The target is a Rap1a immunity protein domain-containing protein from the bacterial candidate phyla.

Target sequence: MKKVYGYVALACVVLAAGEAAAITGNDYQRLTPQERAMYVAGTLEGWIVADTVMRARPSAMFSTTFGQIVRCVSGRLSTAEVRTLVDRFVSRNPGERKQDMGQLVLLALDEACRK

Starting antibody Fv, with VH and VL each numbered sequentially: VH: QVQLQQSGAELVKPGASVKLSCKASGYDLDIFVTYWVKQRPGQGLEWIGEIDLEEGLTNFNEKFKSKATLTVDKSSSTAYMQLSSLTSEDSAVYYCTRMFLTDYWGQGTLVTVSA VL: DIQMTQSPASLSVSVGETVTITCRASENILGLLAWYQQKQGKSPQLLVYAADELADGVPSRFSGSGSGTQYSLKINSLQSEDFGSYYCQHNDFFSWTFGGGTKLEIK

Computed backbone of the complex, before any changes:
């Protein structure tokens, strides 16, 4: 996947700078809009790959919330729409900004994809 | 219901510019990204680009990067696409769309470039 | 750039037949593939997303399948309202790529 390498490389550079811990909602808010778009793209790419691996190993546990969210974003939301949803979620929830961004992305998408 | 209303047909001369509009209305107001698609008569669909309403962040098909300019007016929920230096290759129907969970498409705007 | 090769370009079929349209990606797209229907003179409409998920309101005679680089849309027991053009589409996070389209015509 040529385009995957570009996204993953940028996401790894951002995460490698703070490699000891995942970035938080506070870290995310200090990113530029373009950097936030790249973070979201890398996160979604990683989740899509992870979902593909987990579907090869049948497990009811992984077919609930996480799998539903990944399938929702795999064709019903673009990266730009996910970034907008995540940006708003972080902005509207200042008390959650100390949480890891992976959890904040998940929470933002869970609400949108339950619809 | 979300509705996308596009501006009316355009008949223009080669070398001119045209500005197309796409106005969103309805109850589902969380869609902040507008996508533009070109379809020449009897031919397939081509993605032109996208713009988000909040940050004005754009992504373009490289083929159209020097041809199209995307802007938004947040207060009226209206997206714009300006096509410059028109040639006969630009004669097409142009669609706007928003893809938040359910696809919403404008009715299309016919642009005819004729000497 | 990922290229989407769609086949056939056109197909003449009768109501009641079963049709399969294919789309090949130039590289693995991890199931990030949608199918759109466009009836004559109308805007496109989403049929399938994530390779095999039916969009809301789409009849069950439509189904999507595939993985890696090869994907298919199947229409069982074709109805008169199914004639038109069909497009596969890949969304790679920052751009869209459409296949060349398949025109379904009544025989």
């Amino acid at each position: 996947m040529k385009k995957v390498y570009g996204y993953v490389a940028l996401a790894c550079v951002v995460l490698a700078a703070g490699e000891a811990a995942a970035i938080t909602g506070n870290d995310y808010q200090r990113l530029t809009p373009q950097e936030r778009a790249m973070y979201v793209a890398g996160t979604l790419e990683g989740w899509i790959v992870a979902d593909t691996v987990m579907r090869a190993r049948p497990s009811a546990m992984f077919s609930t919330t996480f799998g539903q969210i990944v399938r929702c974003v795999s064709g019903r939301l673009s990266t730009a729409e996910v970034r907008t949803l995540v940006d708003r979620f972080v902005s509207r929830n200042p008390g959650e900004r100390k949480q890891d961004m992976g959890q904040l992305v998940l929470l933002a998408l869970d609400e949108a994809c339950r619809k | 219901q979300v509705q996308l209303q596009q501006s009316g047909a355009e008949l223009v001369k080669p070398g001119a510019s045209v500005k197309l509009s796409c106005k969103a209305s309805g109850y589902d107001l969380d869609i902040f990204v507008t996508y533009w698609v070109k379809q020449r008569p009897g031919q397939g669909l081509e993605w032109i680009g996208e713009i988000d309403l909040e940050e004005g962040l754009t992504n373009f098909n490289e083929k159209f990067k020097s041809k199209a300019t995307l802007t938004v007016d947040k207060s009226s929920s209206t997206a714009y696409m300006q096509l410059s230096s028109l040639t006969s290759e630009d004669s097409a129907v142009y669609y706007c769309t928003r893809m938040f969970l359910t696809d919403y498409w404008g009715q299309g705007t016919l642009v005819t470039v004729s000497a | 750039d990922i290229q989407m090769t769609q086949s056939p370009a056109s197909l003449s079929v009768s109501v009641g037949e079963t049709v399969t349209i294919t789309c090949r990606a130039s590289e693995n797209i991890l199931g990030l593939l949608a199918w759109y229907q466009q009836k004559q003179g109308k805007s496109p409409q989403l049929l399938v997303y994530a390779a095999d998920e039916l969009a809301d309101g789409v009849p069950s005679r439509f189904s999507g399948s595939g993985s890696g680089t090869q994907y298919s849309l199947k229409i069982n027991s074709l109805q008169s309202e199914d004639f038109g053009s069909y497009y596969c589409q890949h969304n790679d996070f920052f751009s869209w790529t459409f296949g060349g389209g398949t025109k379904l015509e009544i025989k």

Every structure and binding outcome described here is computed, not measured.

Q: What happens with VH D52T and VL F93Y+F94Y?

A: VH D52, in CDR-H2, forms a salt bridge with target R83. In CDR-L3, VL F93 rests against target L44, E45, I48 and T79, while VL F94 meets target Y7, M38 and A41. The trial comes out far behind in the prediction, so the starting design remains the incumbent. No reliable pose emerges, and the lost charge cannot be separated from the added hydroxyls.

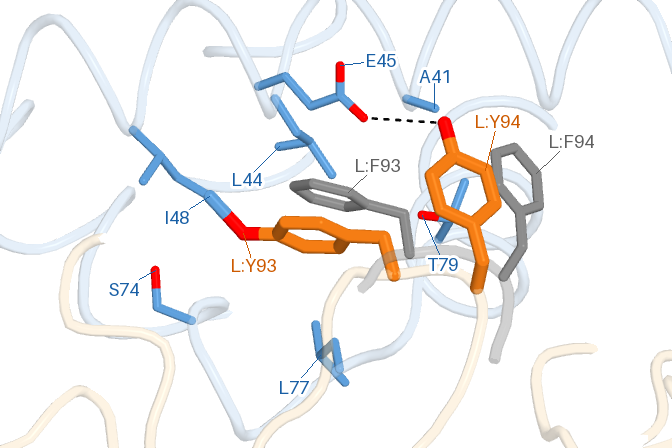
VL F93Y+F94Y near target A41, E45, I48 and T79, with old side chains gray, new ones orange and target residues blue. Only one of the repeated predictions is pictured each time, with dashes for its possible hydrogen bonds; the text goes by what most predictions agree on, which may be fewer bonds.

Q: How does VH F32Y+F100N+L101F fare?

A: VH F32, in CDR-H1, lies against target R88. In CDR-H3, VH F100 touches target L77 and L85, and VH L101 touches target R76, L77 and K115, with its backbone hydrogen-bonded to R76. Predicted binding is much weaker, and the set is dropped. The model cannot place this variant confidently, and no single substitution can be blamed.

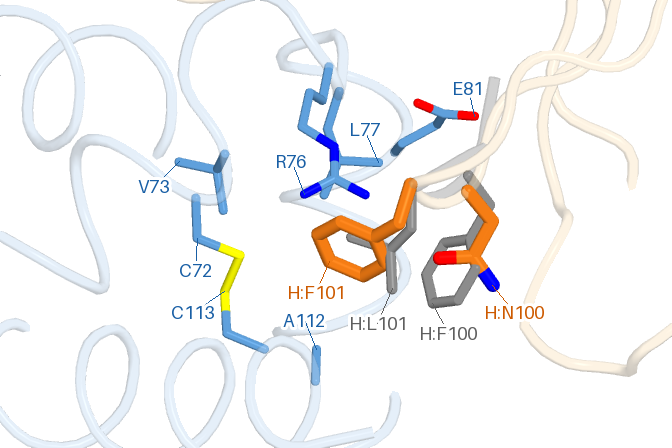
VH F100N+L101F near target C72, R76, L77 and E81.

Q: What does VH D30N do?

A: This CDR-H1 aspartate makes a salt bridge with target R88. The calculation disfavors the substitution, and D30 stays. The new pose is uncertain, but asparagine is about the same size and uncharged, so the charge probably matters.

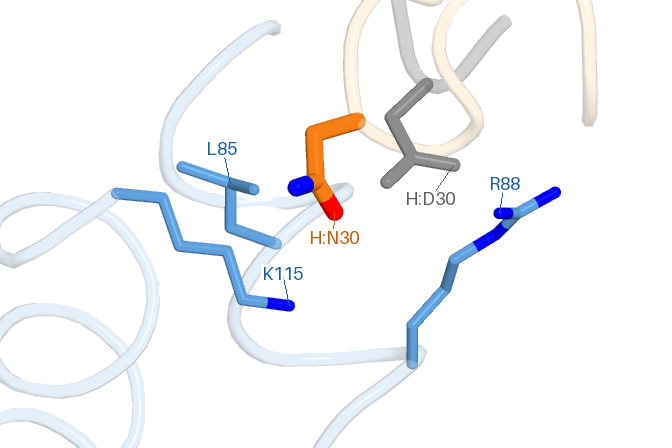
VH D30N near target L85, R88 and K115.

Q: What about VL F94I on its own?

A: The phenylalanine sits against target Y7, M38 and A41. Its replacement is predicted to be harmful and is discarded. With no dependable pose, we can only guess that a short, branched side chain covers this patch less well than a flat ring.

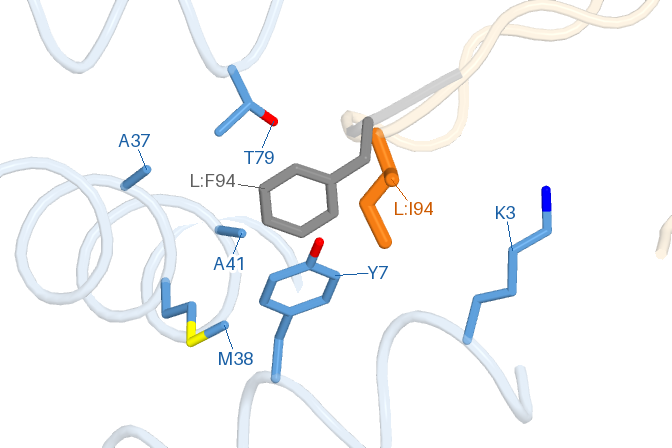
VL F94I near target Y7, M38 and A41.

Q: How does the design respond to VL E53Q?

A: VL E53, in CDR-L2, forms a salt bridge with target R71. The variant falls far behind in the prediction, leaving the incumbent unchanged. Again no pose can be trusted. Glutamine keeps the shape of glutamate, which points to the missing negative charge.

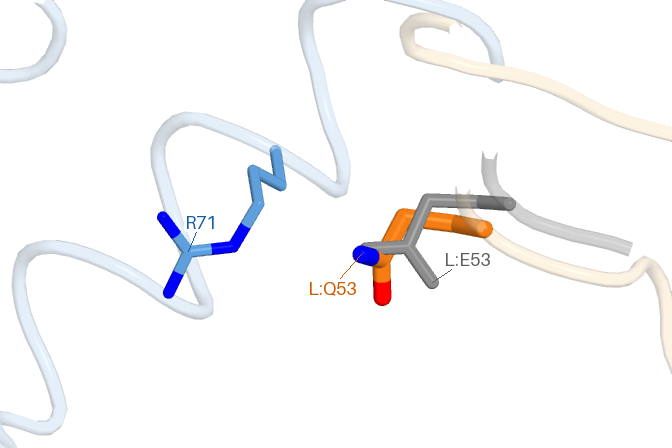
VL E53Q beside target R71.

Q: What comes of VH L101Q?

A: The leucine contacts target R76, L77 and K115. Predicted binding is weaker, so the substitution is not kept. Glutamine hydrogen-bonds to the backbone of target A112 and keeps a bond from its own backbone to R76, but loses the leucine's packing and the backbone-to-backbone link with R76. Polar contacts seem a poor trade for nonpolar ones here.

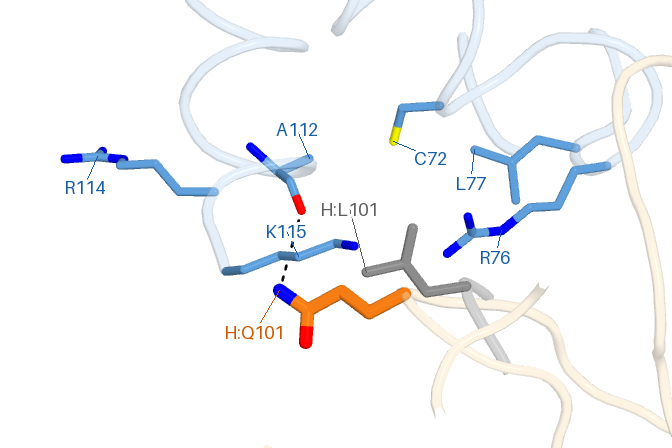
VH L101Q near target R76, L77, A112 and K115.

Q: What is the effect of VL F93S?

A: The ring touches target L44, E45, I48 and T79, and the residue's backbone hydrogen-bonds to T79. The calculation favors the substitution, making this the new incumbent. Serine sits against target A41 and T79 and hydrogen-bonds to E45. A small hydroxyl-bearing side chain probably suits that acidic neighbor better than a bulky ring does.

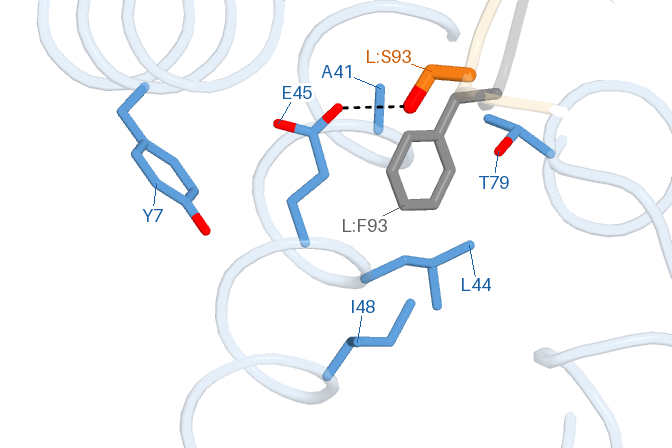
VL F93S near target A41, E45, I48 and T79.

Q: Where does VL E53H leave the design?

A: In the incumbent, VL E53 rests against target R71, though without the earlier salt bridge. The trial comes out behind in the prediction, and glutamate stays. Histidine both touches and hydrogen-bonds to R71, so the contacts alone do not explain the loss. As with glutamine, giving up a negative charge near arginine may be the cost.

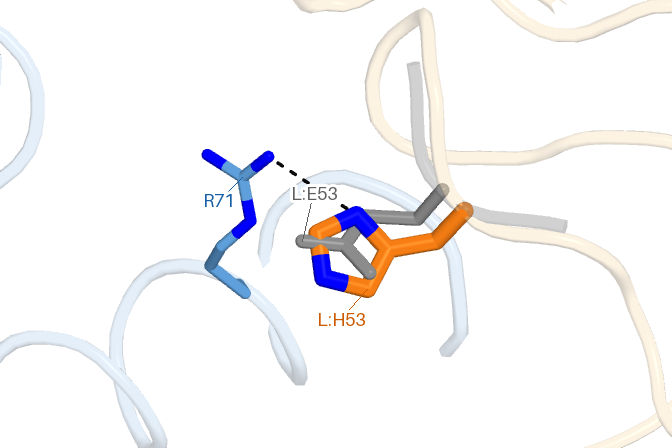
VL E53H beside target R71.

Q: What happens when VH L101F is combined with VL L30Y+G31Y?

A: VH L101 lies against target R76, L77 and K115. In CDR-L1, VL L30 touches target I48, while VL G31 makes no lasting contact. Predicted binding is stronger, and all three substitutions enter the incumbent.

VH F101 holds the backbone bonds to target R76 and contacts C72, R76, L77 and A112. VL Y30 lies on target V49 and T52, and VL Y31 on T52 and R55. Elsewhere, VL S93 gains hydrogen bonding to target T79, while VH M99 loses a backbone bond to target E81. The rings plausibly help by covering more surface, though none can be credited individually.

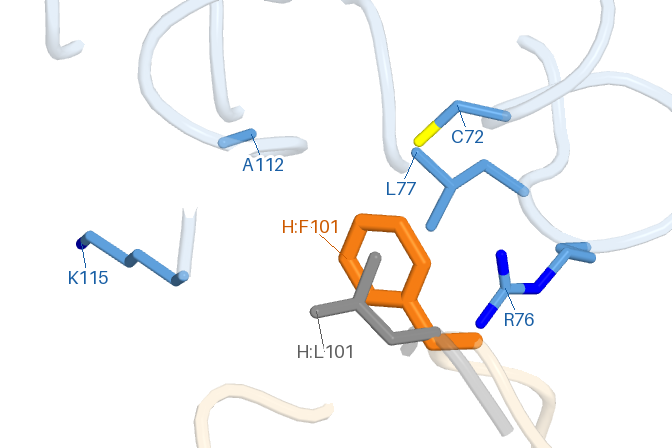
VH L101F near target C72, R76, L77 and A112.

Q: What does adding a hydroxyl with VH F101Y do?

A: The phenylalanine nestles among target C72, R76, L77 and A112. Tyrosine is disfavored by the calculation, so F101 remains. The new side chain hydrogen-bonds to the backbone of target A112 and C113, but packing against R76 and L77 disappears, as does the backbone-to-backbone link with R76. This echoes glutamine: a polar tip may draw the residue off its nonpolar seat.

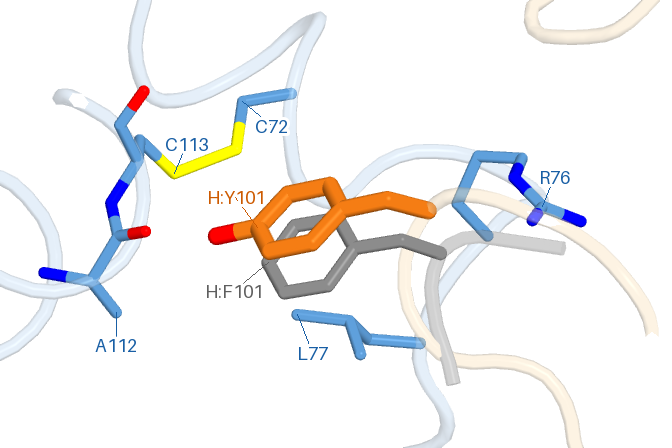
VH F101Y near target C72, R76, L77, A112 and C113.

Q: How does VH M99T turn out?

A: This CDR-H3 methionine leans on target R76 in the incumbent. The substitution is predicted to be helpful and is carried forward. Threonine hydrogen-bonds to target E81, and a short polar side chain likely fits beside that carboxylate better than a long, flexible one. VH F101 loses its backbone bonds to R76, so those appear dispensable.

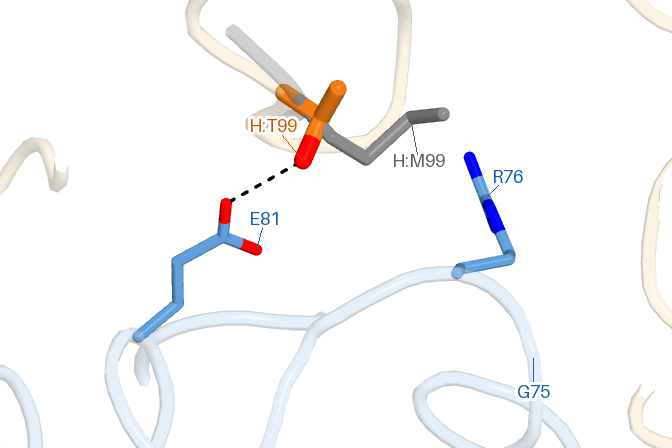
VH M99T near target G75, R76 and E81.

Q: What about VH F100N alone?

A: The ring packs against target L77 and L85. Predicted binding weakens, and the incumbent stands. Asparagine only grazes target L77 and E81, which suggests that the leucines need a large hydrophobic partner.

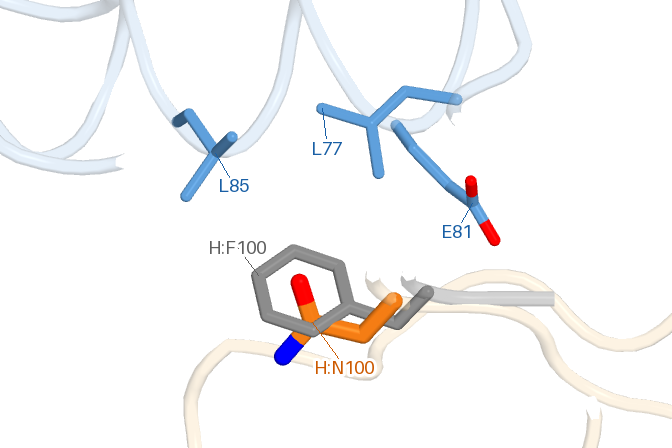
VH F100N near target L77, E81 and L85.

Q: How does VH F32Y+V33T+F100N compare?

A: In CDR-H1, VH F32 now has no persistent target contact, and VH V33 touches target A80 and E81. VH F100 covers target L77 and L85. The combination is strongly disfavored by the calculation and is set aside.

VH Y32 and N100 merely brush the target. VH T33 hydrogen-bonds to target S78 and, through its backbone, to E81, but loses A80, while VH T99 loses its bond to E81. The drop exceeds that of F100N alone, hinting at an extra cost from the CDR-H1 substitutions.

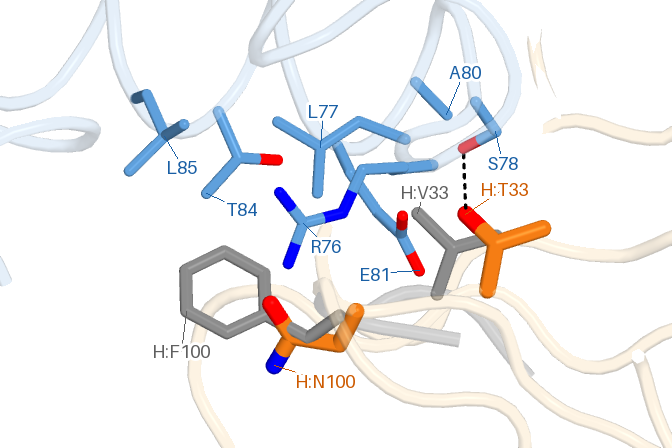
VH V33T+F100N near target L77, S78, A80, E81 and L85.

Q: And VH V33T+D52E+F100N?

A: VH V33 and F100 start from the same contacts, and VH D52 pairs with target R83 while touching T84. Predicted binding is far weaker, so none of these is adopted. VH E52 keeps the salt bridge and touches target A80. VH T33 and N100 behave as before, and this time VH Y35 loses its hydrogen bond to target E81. V33T may disturb the bonding around E81, but it is never tested alone.

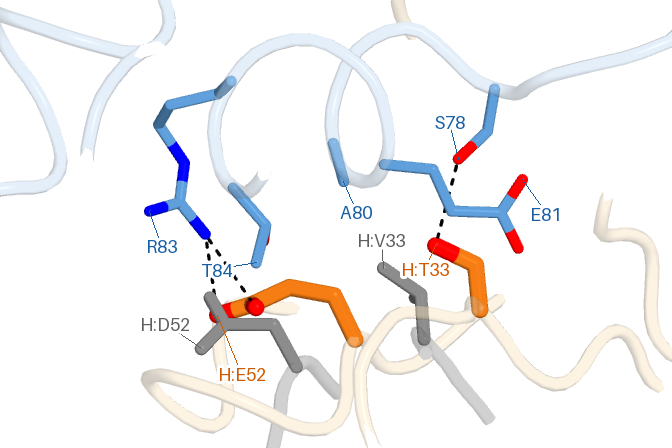
VH V33T+D52E near target S78, A80, E81 and R83.

Q: What does VH D52E do by itself?

A: The aspartate bridges to target R83 and touches T84. The substitution is predicted to be harmless but no real gain, so the incumbent keeps D52. Glutamate preserves both contacts, and a close approach between the like charges of VH E55 and target D87 disappears. Either acid seems to serve, making D52E an unlikely main cause of the previous trial's drop.

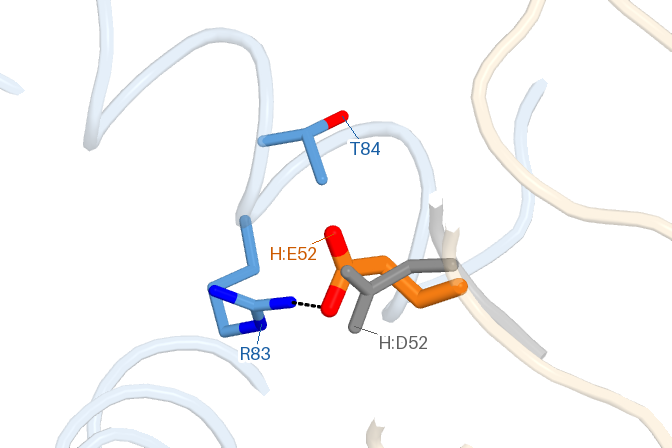
VH D52E near target R83 and T84.

The best design overall carries VH M99T+L101F and VL L30Y+G31Y+F93S. It comes out far ahead of the start in the prediction, with moderate confidence in the modelled interface.

Final design: VH: QVQLQQSGAELVKPGASVKLSCKASGYDLDIFVTYWVKQRPGQGLEWIGEIDLEEGLTNFNEKFKSKATLTVDKSSSTAYMQLSSLTSEDSAVYYCTRTFFTDYWGQGTLVTVSA VL: DIQMTQSPASLSVSVGETVTITCRASENIYYLLAWYQQKQGKSPQLLVYAADELADGVPSRFSGSGSGTQYSLKINSLQSEDFGSYYCQHNDSFSWTFGGGTKLEIK

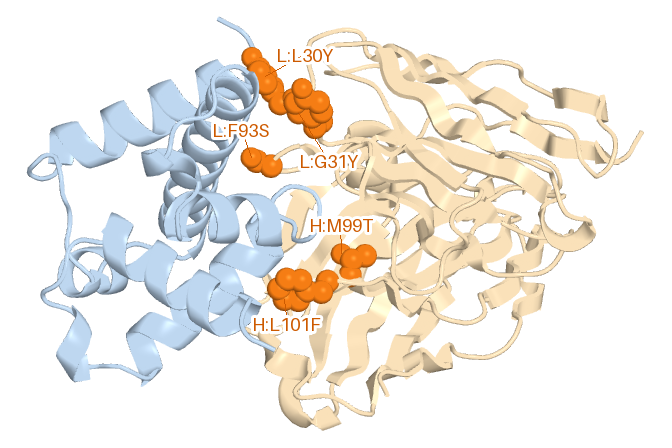
The final complex, with the target pale blue, the binder pale orange and side chains that differ from the start shown as orange spheres.

For this target, the predictions favor hydrophobic rings at VH 100, against target L77 and L85, and at VH 101, against target C72, L77 and A112. They also prefer phenylalanine to isoleucine at VL 94, near target A41. Tyrosines at VL 30 and 31 cover target V49, T52 and R55, though their support comes only from a joint trial with VH L101F.

Small hydroxyl-bearing side chains are favored opposite the target's glutamates: serine at VL 93 for E45, and threonine at VH 99 for E81, which VH Y35 also hydrogen-bonds. Acids are favored near its arginines: VH D30 for R88, either acid at VH 52 for R83, and VL E53 for R71, although that last contact is absent from the final model.

The predictions argue against neutralizing VH D30 or VL E53, against polar side chains at VH 100 and 101 and, more tentatively, against threonine at VH 33. A new hydrogen bond is not expected to pay when it costs good nonpolar packing.